Interviewer: A lone tyrosine stands out on a helical, glutamate-rich face of our target, a bacterial STAS domain-containing protein. The binder is a nanobody, and both chains are numbered sequentially, without an antibody scheme.

The target is: MADFDLKVTENDGVILVTTNGYLNNYGGEQVASLCLQKISEGKRKFLLNLANTDMVNSIGVSILIEVIEELQGTSGTIAFCNLAPIVEKTFNIMGISKYAKIYANEEEAMAGLA

The starting nanobody is: EVKLVESGGGLVQPGGSLRLSCAASGSISNILLMGWYRQTPGKQRDLVADIARSGYIIYGDSVKGRFTISRDNTKNTVYLQMNSLKPEDTAVYYCYGFISSRGSYWGQGTQVTVSS

Co-folded model of the target and the binder:
């Protein structure tokens, strides 16, 4: 079993999801479950901090795209921060930057989401 | 066309048990999440439990230890075993599905009433 977990906190109206581990199908499904729960609770601003995720695959990223599309249907927003170079490259290839902003760090991301 | 069909609701005494089931009909086999939310009048729908295709499970805090969710991917069916029911569990329970490339789907809701 690939190790993956996440922590969810809320700061200034933003749902901060901090991931740890390989963002594959299993990791993507965990993110989707928590994000969709928060969307059902009326939350609309999300930040994914990937500082401790140094590997993703196309299946995990595809699941993220599906969540982003669901959030856009509610006029919500999502951003990413602390992407390793290979992760950022994968996100760009798969088109995430069309849907979500990528920030260097959590501080810049929180300022941009305000 | 995708439909979520719920069954198993009803009236039960405090301390009792109920089992809900929900089947997804249609030619859909890629359901990422299936689960249950509940709603009382005047409140938002709250997560009761959901289960991912991979088996990852989330429970709402108020039901942990009392409710058990399970899923049969070959039948596209999700089950909720509700034990040690309390009056506070009284609500309309909605089946939920998040389907790849299609988004979120909701069942019609089934009433669960816990009353002496």
């Amino acid at each position: 079993m690939a190790d993956f977990d996440l922590k969810v906190t809320e700061n200034d109206g933003v749902i901060l999801v901090t991931t740890n581990g390989y963002l594959n199908n299993y990791g993507g499904e965990q993110v989707a479950s928590l994000c969709l729960q928060k969307i059902s609770e009326g939350k609309r601003k999300f930040l994914l901090n990937l500082a401790n995720t140094d590997m993703v695959n196309s299946i995990g990223v595809s699941i993220l795209i599906e969540v982003i599309e669901e959030l856009q249907g509610t006029s919500g927003t999502i951003a990413f921060c602390n992407l390793a170079p290979i992760v950022e490259k994968t996100f760009n290839i798969m088109g995430i930057s069309k849907y979500a902003k990528i920030y260097a760090n959590e501080e810049e991301a929180m300022a941009g989401l305000a | 066309e995708v439909k979520l069909v719920e069954s198993g609701g009803g009236l039960v005494q405090p301390g009792g048990s109920l089992r809900l089931s929900c089947a997804a009909s249609g030619s859909i086999s890629n359901i990422l999440l299936m689960g249950w939310y509940r709603q009382t009048p005047g409140k938002q729908r709250d997560l009761v439990a959901d289960i991912a295709r991979s088996g990852y499970i989330i429970y709402g805090d108020s039901v942990k230890g009392r409710f058990t969710i399970s899923r049969d991917n070959t039948k596209n069916t999700v089950y909720l075993q509700m034990n040690s029911l309390k009056p506070e569990d009284t609500a309309v329970y909605y089946c939920y599905g998040f389907i790849s490339s299609r988004g979120s789907y909701w069942g019609q809701g089934t009433q669960v009433t816990v009353s002496s």

How do they meet?

Designer: The binder's CDR2 lies by that tyrosine, target Y26, and nearby E29. CDR3 reaches target E66 and E70, while the framework rests against Q37 and S40. All structures and outcomes here are computed, and none is measured.

Interviewer: What happens with L to N at position 32, in CDR1?

Designer: It is a far poorer predicted binder. Binder L32 only grazes target E29 and E66, yet the variant has no reliable pose. Those light contacts hardly explain it, so perhaps the loop needs a nonpolar side chain to hold its shape.

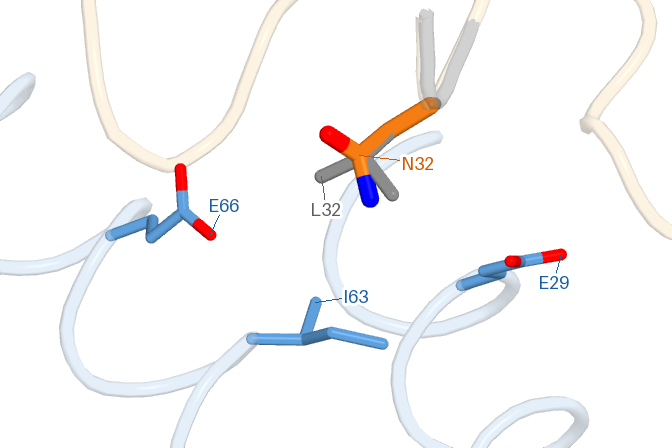
L to N at position 32, overlaid on the earlier pose, with the old side chain gray, the new one orange and target E29, I63 and E66 blue. Throughout, dashed lines are the polar contacts of just the one model drawn; the text counts only contacts that most of the models share.

Interviewer: And S to I at position 101, in CDR3?

Designer: That underperforms in silico. Binder S101 has a backbone hydrogen bond with target E66, and with isoleucine the docking becomes uncertain. A bulky, branched side chain may disfavor the loop shape behind that bond.

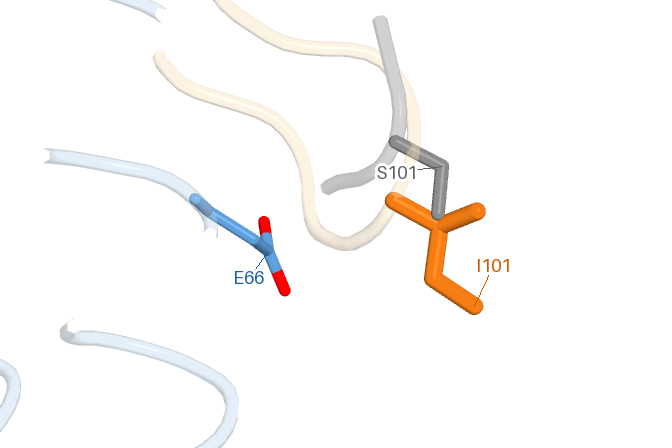
S to I at position 101, beside target E66.

Interviewer: What about D to E at position 50 with A to I at position 52?

Designer: The pair brings a large predicted loss. In CDR2, D50 hydrogen-bonds to target S33 and A52 sits against target E29. Both replacements are bigger and the variant finds no convincing fit, which suggests crowding, though neither can be blamed separately.

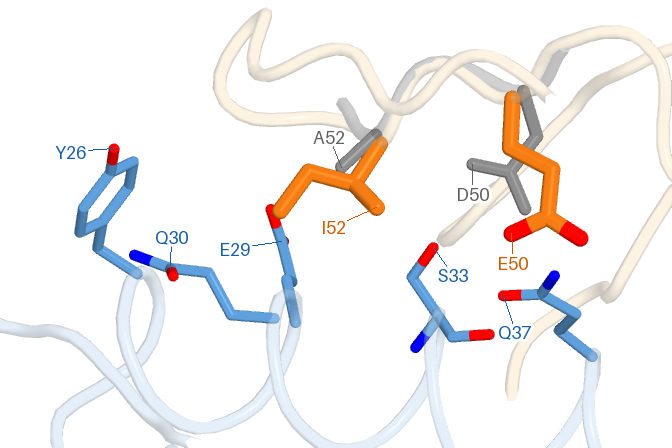
D to E at position 50 and A to I at position 52, overlaid on the earlier pose near target E29 and S33.

Interviewer: How does L to S at position 32 fare?

Designer: It underperforms badly in silico. Leucine's faint contacts with target E29 and E66 give way to an unsettled complex. Serine is polar, like asparagine, which strengthens the inference that this position needs hydrophobic bulk.

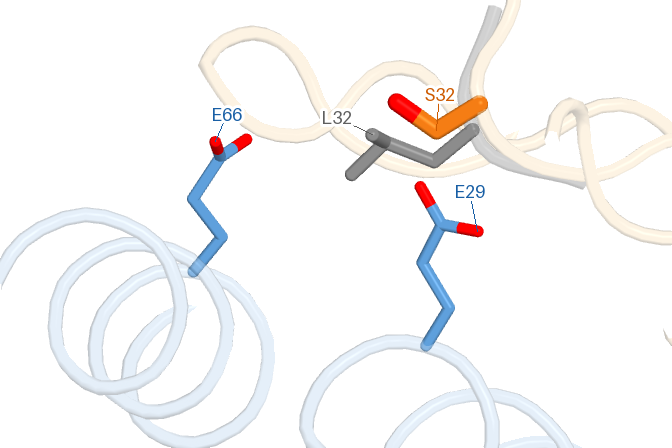
L to S at position 32, overlaid on the earlier pose near target E29 and E66.

Interviewer: And F to V at position 98, in CDR3?

Designer: The predicted loss is large. Binder F98 lies across target L36, E66 and E70, bridging two helices. Valine probably cannot span that surface, and the variant cannot be placed with confidence.

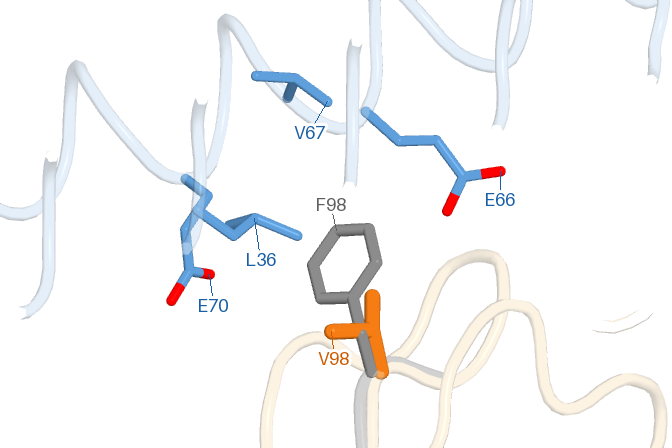
F to V at position 98, overlaid on the earlier pose near target L36, E66, V67 and E70.

Interviewer: Suppose L to F at position 32 comes with F to G at position 98?

Designer: That is a poorer predicted binder. The ring against target L36, E66 and E70 disappears, the side chain near E29 grows, and no dependable pose results. The loss is milder than with valine at 98, but the contacts don't say why.

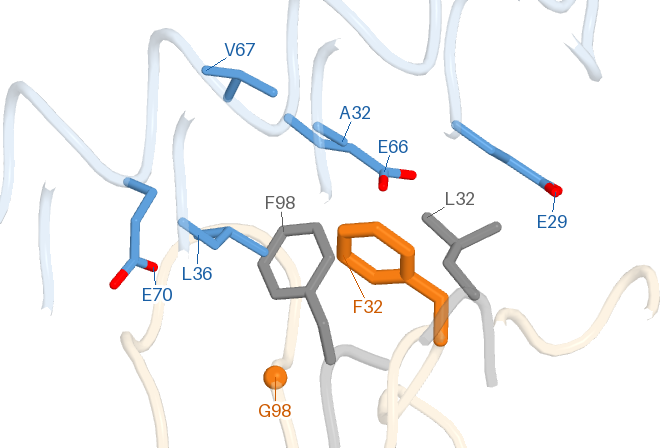
L to F at position 32 and F to G at position 98, with target E29, L36, E66 and E70.

Interviewer: What does G to Q at position 103 do?

Designer: It causes a steep predicted loss. G103, in CDR3, just brushes target E70, and the variant's placement is unclear. Glycine allows backbone angles that other residues resist, and the loop may rely on them.

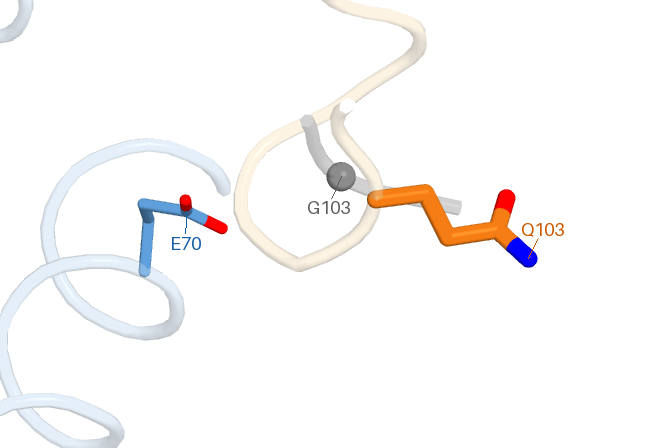
G to Q at position 103, overlaid on the earlier pose near target E70.

Interviewer: And F to Y at position 98?

Designer: A much poorer predicted binder results. Tyrosine adds only a hydroxyl to the ring that meets target L36, E66 and E70, yet no trustworthy pose remains. There may be no room or hydrogen-bond partner for that group.

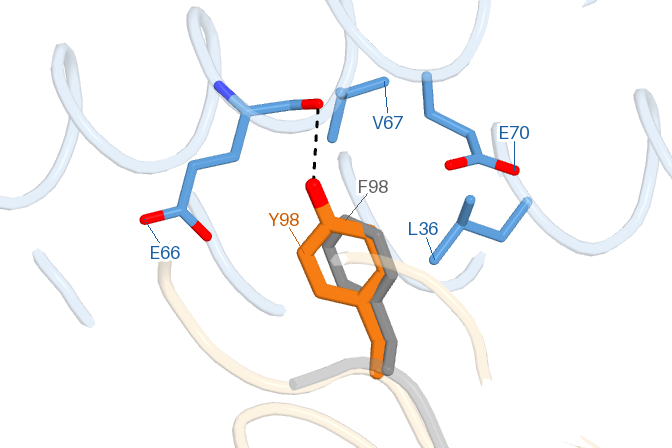
F to Y at position 98, among target L36, E66, V67 and E70.

Interviewer: How about G to S at position 103?

Designer: It underperforms by a wide margin in silico. Glycine's slight touch on target E70 gives way to uncertain docking. Since a small side chain fares like a long one, I infer that the loop needs glycine itself.

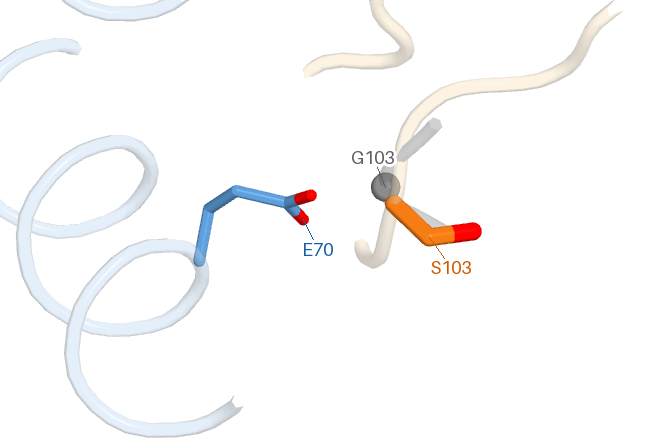
G to S at position 103, beside target E70.

Interviewer: What of L to S at position 33 with I to L at position 58?

Designer: Together they give a large predicted loss. Binder L33 in CDR1 and I58 in CDR2 both press against the target's S33, and the variant has no clear pose. Lost packing at 33 or altered shape at 58 could be responsible.

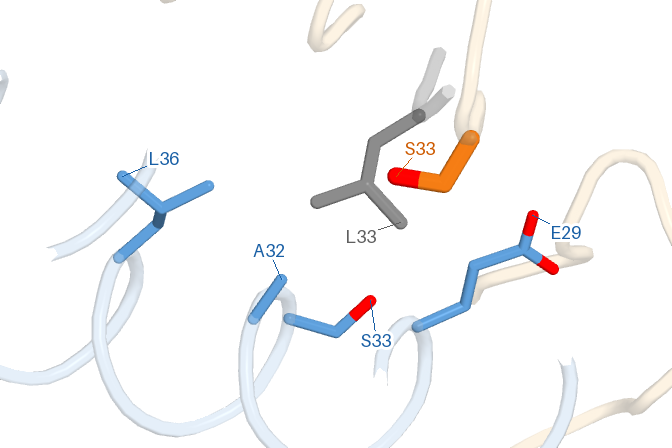
L to S at binder position 33, with target E29, A32, S33 and L36.

Interviewer: And I to S at position 58?

Designer: This is a far better predicted binder, and it becomes the working design. Where isoleucine leaned on target S33, serine hydrogen-bonds to it, so a small polar partner may suit that hydroxyl better. Binder Q44 also gains contact with target E41, and binder S104 a backbone hydrogen bond with E70, while binder S54 loses its backbone bond with E29.

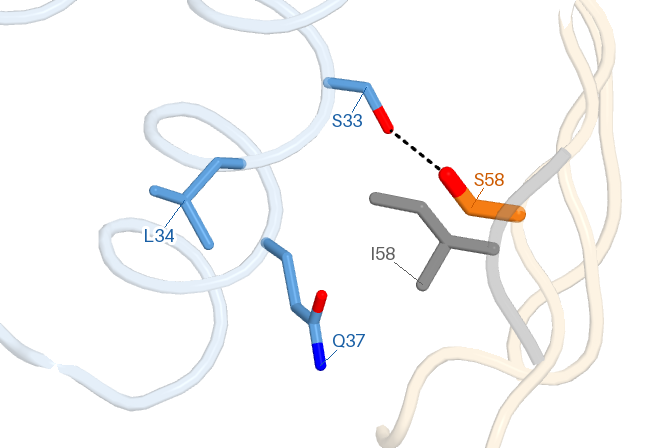
I to S at position 58, with target S33, L34 and Q37.

Interviewer: What follows from S to G at position 54, in CDR2?

Designer: A large predicted loss against the working design. Binder S54 touches target Y26 and hydrogen-bonds to E29. Glycine removes the hydroxyl and loosens the backbone, either of which might explain why the pose becomes unreliable.

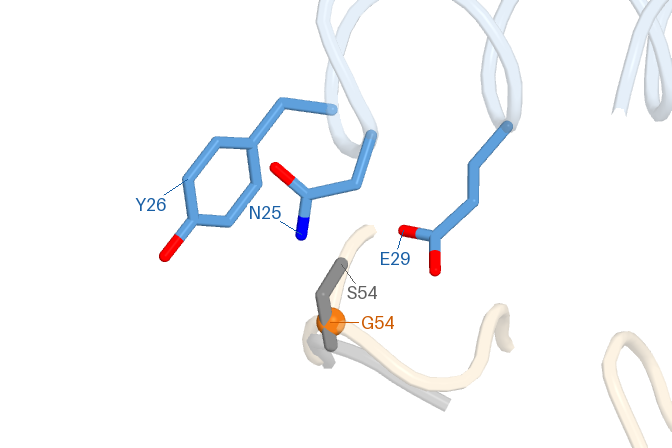
S to G at position 54, overlaid on the earlier pose near target N25, Y26 and E29.

Interviewer: And Y to N at position 56?

Designer: It strongly underperforms in silico. This CDR2 tyrosine rests on target Q30, whereas the variant has no well-defined placement. Asparagine probably cannot replace the ring's broad packing surface.

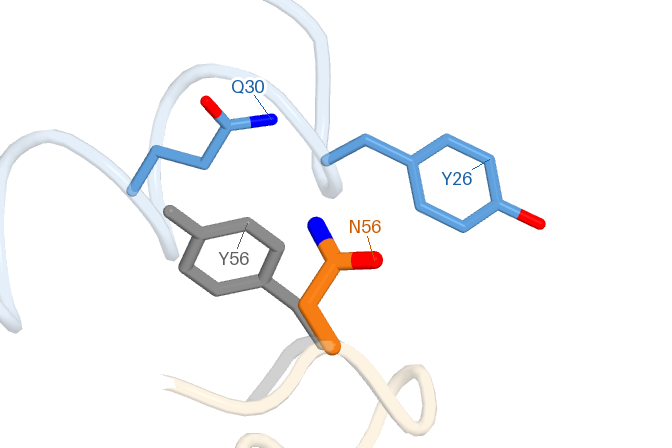
Y to N at position 56, overlaid on the earlier pose near target Y26 and Q30.

Interviewer: How does L to I at position 32 fare?

Designer: It outperforms the working design in silico and is kept alongside S58. By this stage the leucine sits against target E66, as does the isoleucine, and binder S54 regains its backbone bond with target E29. Isoleucine keeps the hydrophobic bulk that asparagine and serine lack, and its branching may settle the neighboring loops.

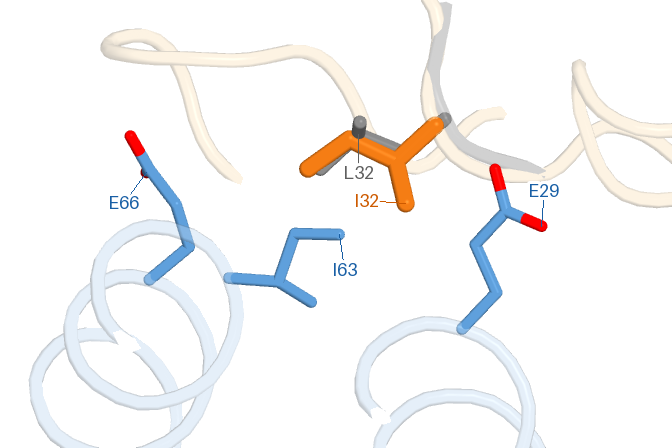
L to I at position 32, with target E29, I63 and E66.

Interviewer: What about S to A at position 54 with Y to R at position 96?

Designer: That variant is a far poorer predicted binder. Binder S54 hydrogen-bonds to target E29, and Y96 in CDR3 lies against target L36. No credible pose survives the replacements. Removing the hydroxyl could hurt, as could putting a charge beside leucine, but the effects aren't separated.

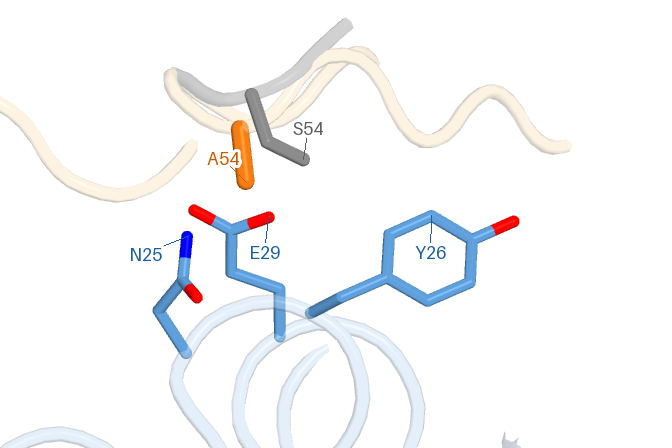
S to A at position 54, overlaid on the earlier pose near target N25, Y26 and E29.

Interviewer: And M to F at position 34 with Y to I at position 96?

Designer: They yield a predicted gain, and both enter the working design. Position 34, in CDR1, has no persistent target contact before or after, and I96 gives up tyrosine's contact with target L36. Binder S54 picks up packing with target Y26, and F98 with target A32. Meanwhile binder Y56 leaves target Y26, and binder S58 and S100 lose their hydrogen bonds to S33 and E66. Repacking within the nanobody may be the cause, but neither replacement can take the credit alone.

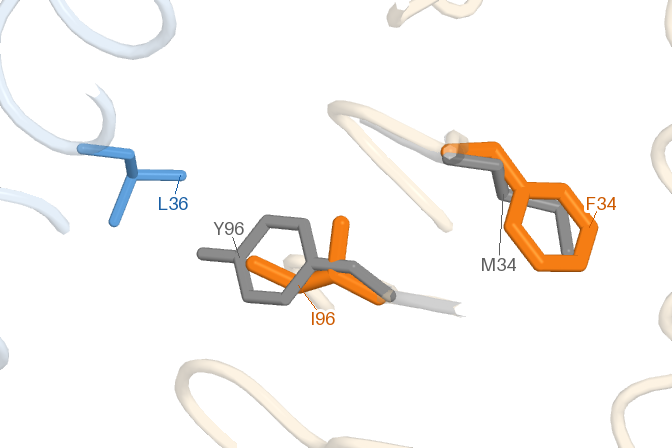
M to F at position 34 and Y to I at position 96, with target L36.

Interviewer: Which design comes out best overall?

Designer: The one carrying I32, F34, S58 and I96. It is a far better predicted binder than the start, with a confidently modelled interface.

Its sequence is: EVKLVESGGGLVQPGGSLRLSCAASGSISNIILFGWYRQTPGKQRDLVADIARSGYISYGDSVKGRFTISRDNTKNTVYLQMNSLKPEDTAVYYCIGFISSRGSYWGQGTQVTVSS

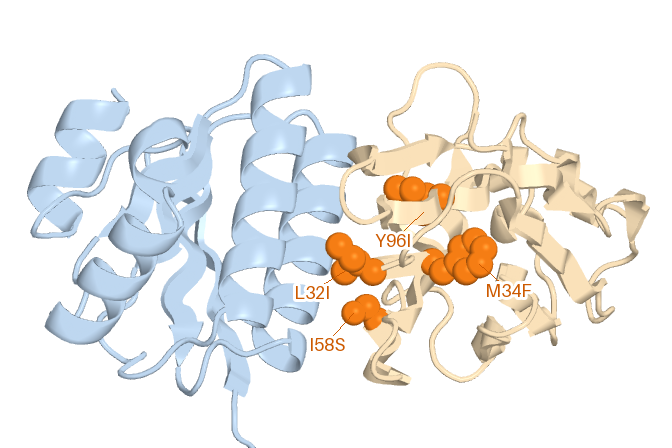
The whole final complex, with the target pale blue, the binder pale orange and the side chains that differ from the start as orange spheres.

Interviewer: So what does this target want from a binder?

Designer: The predictions favor phenylalanine at binder position 98, spanning target A32, L36, E66, V67 and E70, and isoleucine at 32 against target I63 and E66. Small polar binder residues supply hydrogen bonds: D50 to target S33, S54 to E29, S104 to E70, and S101 a backbone bond with E66. Binder L33, A52 and Y56 add packing along the target helix from E29 to S33, while the framework meets Q37, S40 and E41.

They also favor serine at 58, although its hydrogen bond does not persist, and F34 with I96 as a pair. They disfavor polar residues at 32, valine or tyrosine at 98, isoleucine at 101, a side chain at 103, enlarging 50 and 52 together, and removing the hydroxyl at 54 or the ring at 56.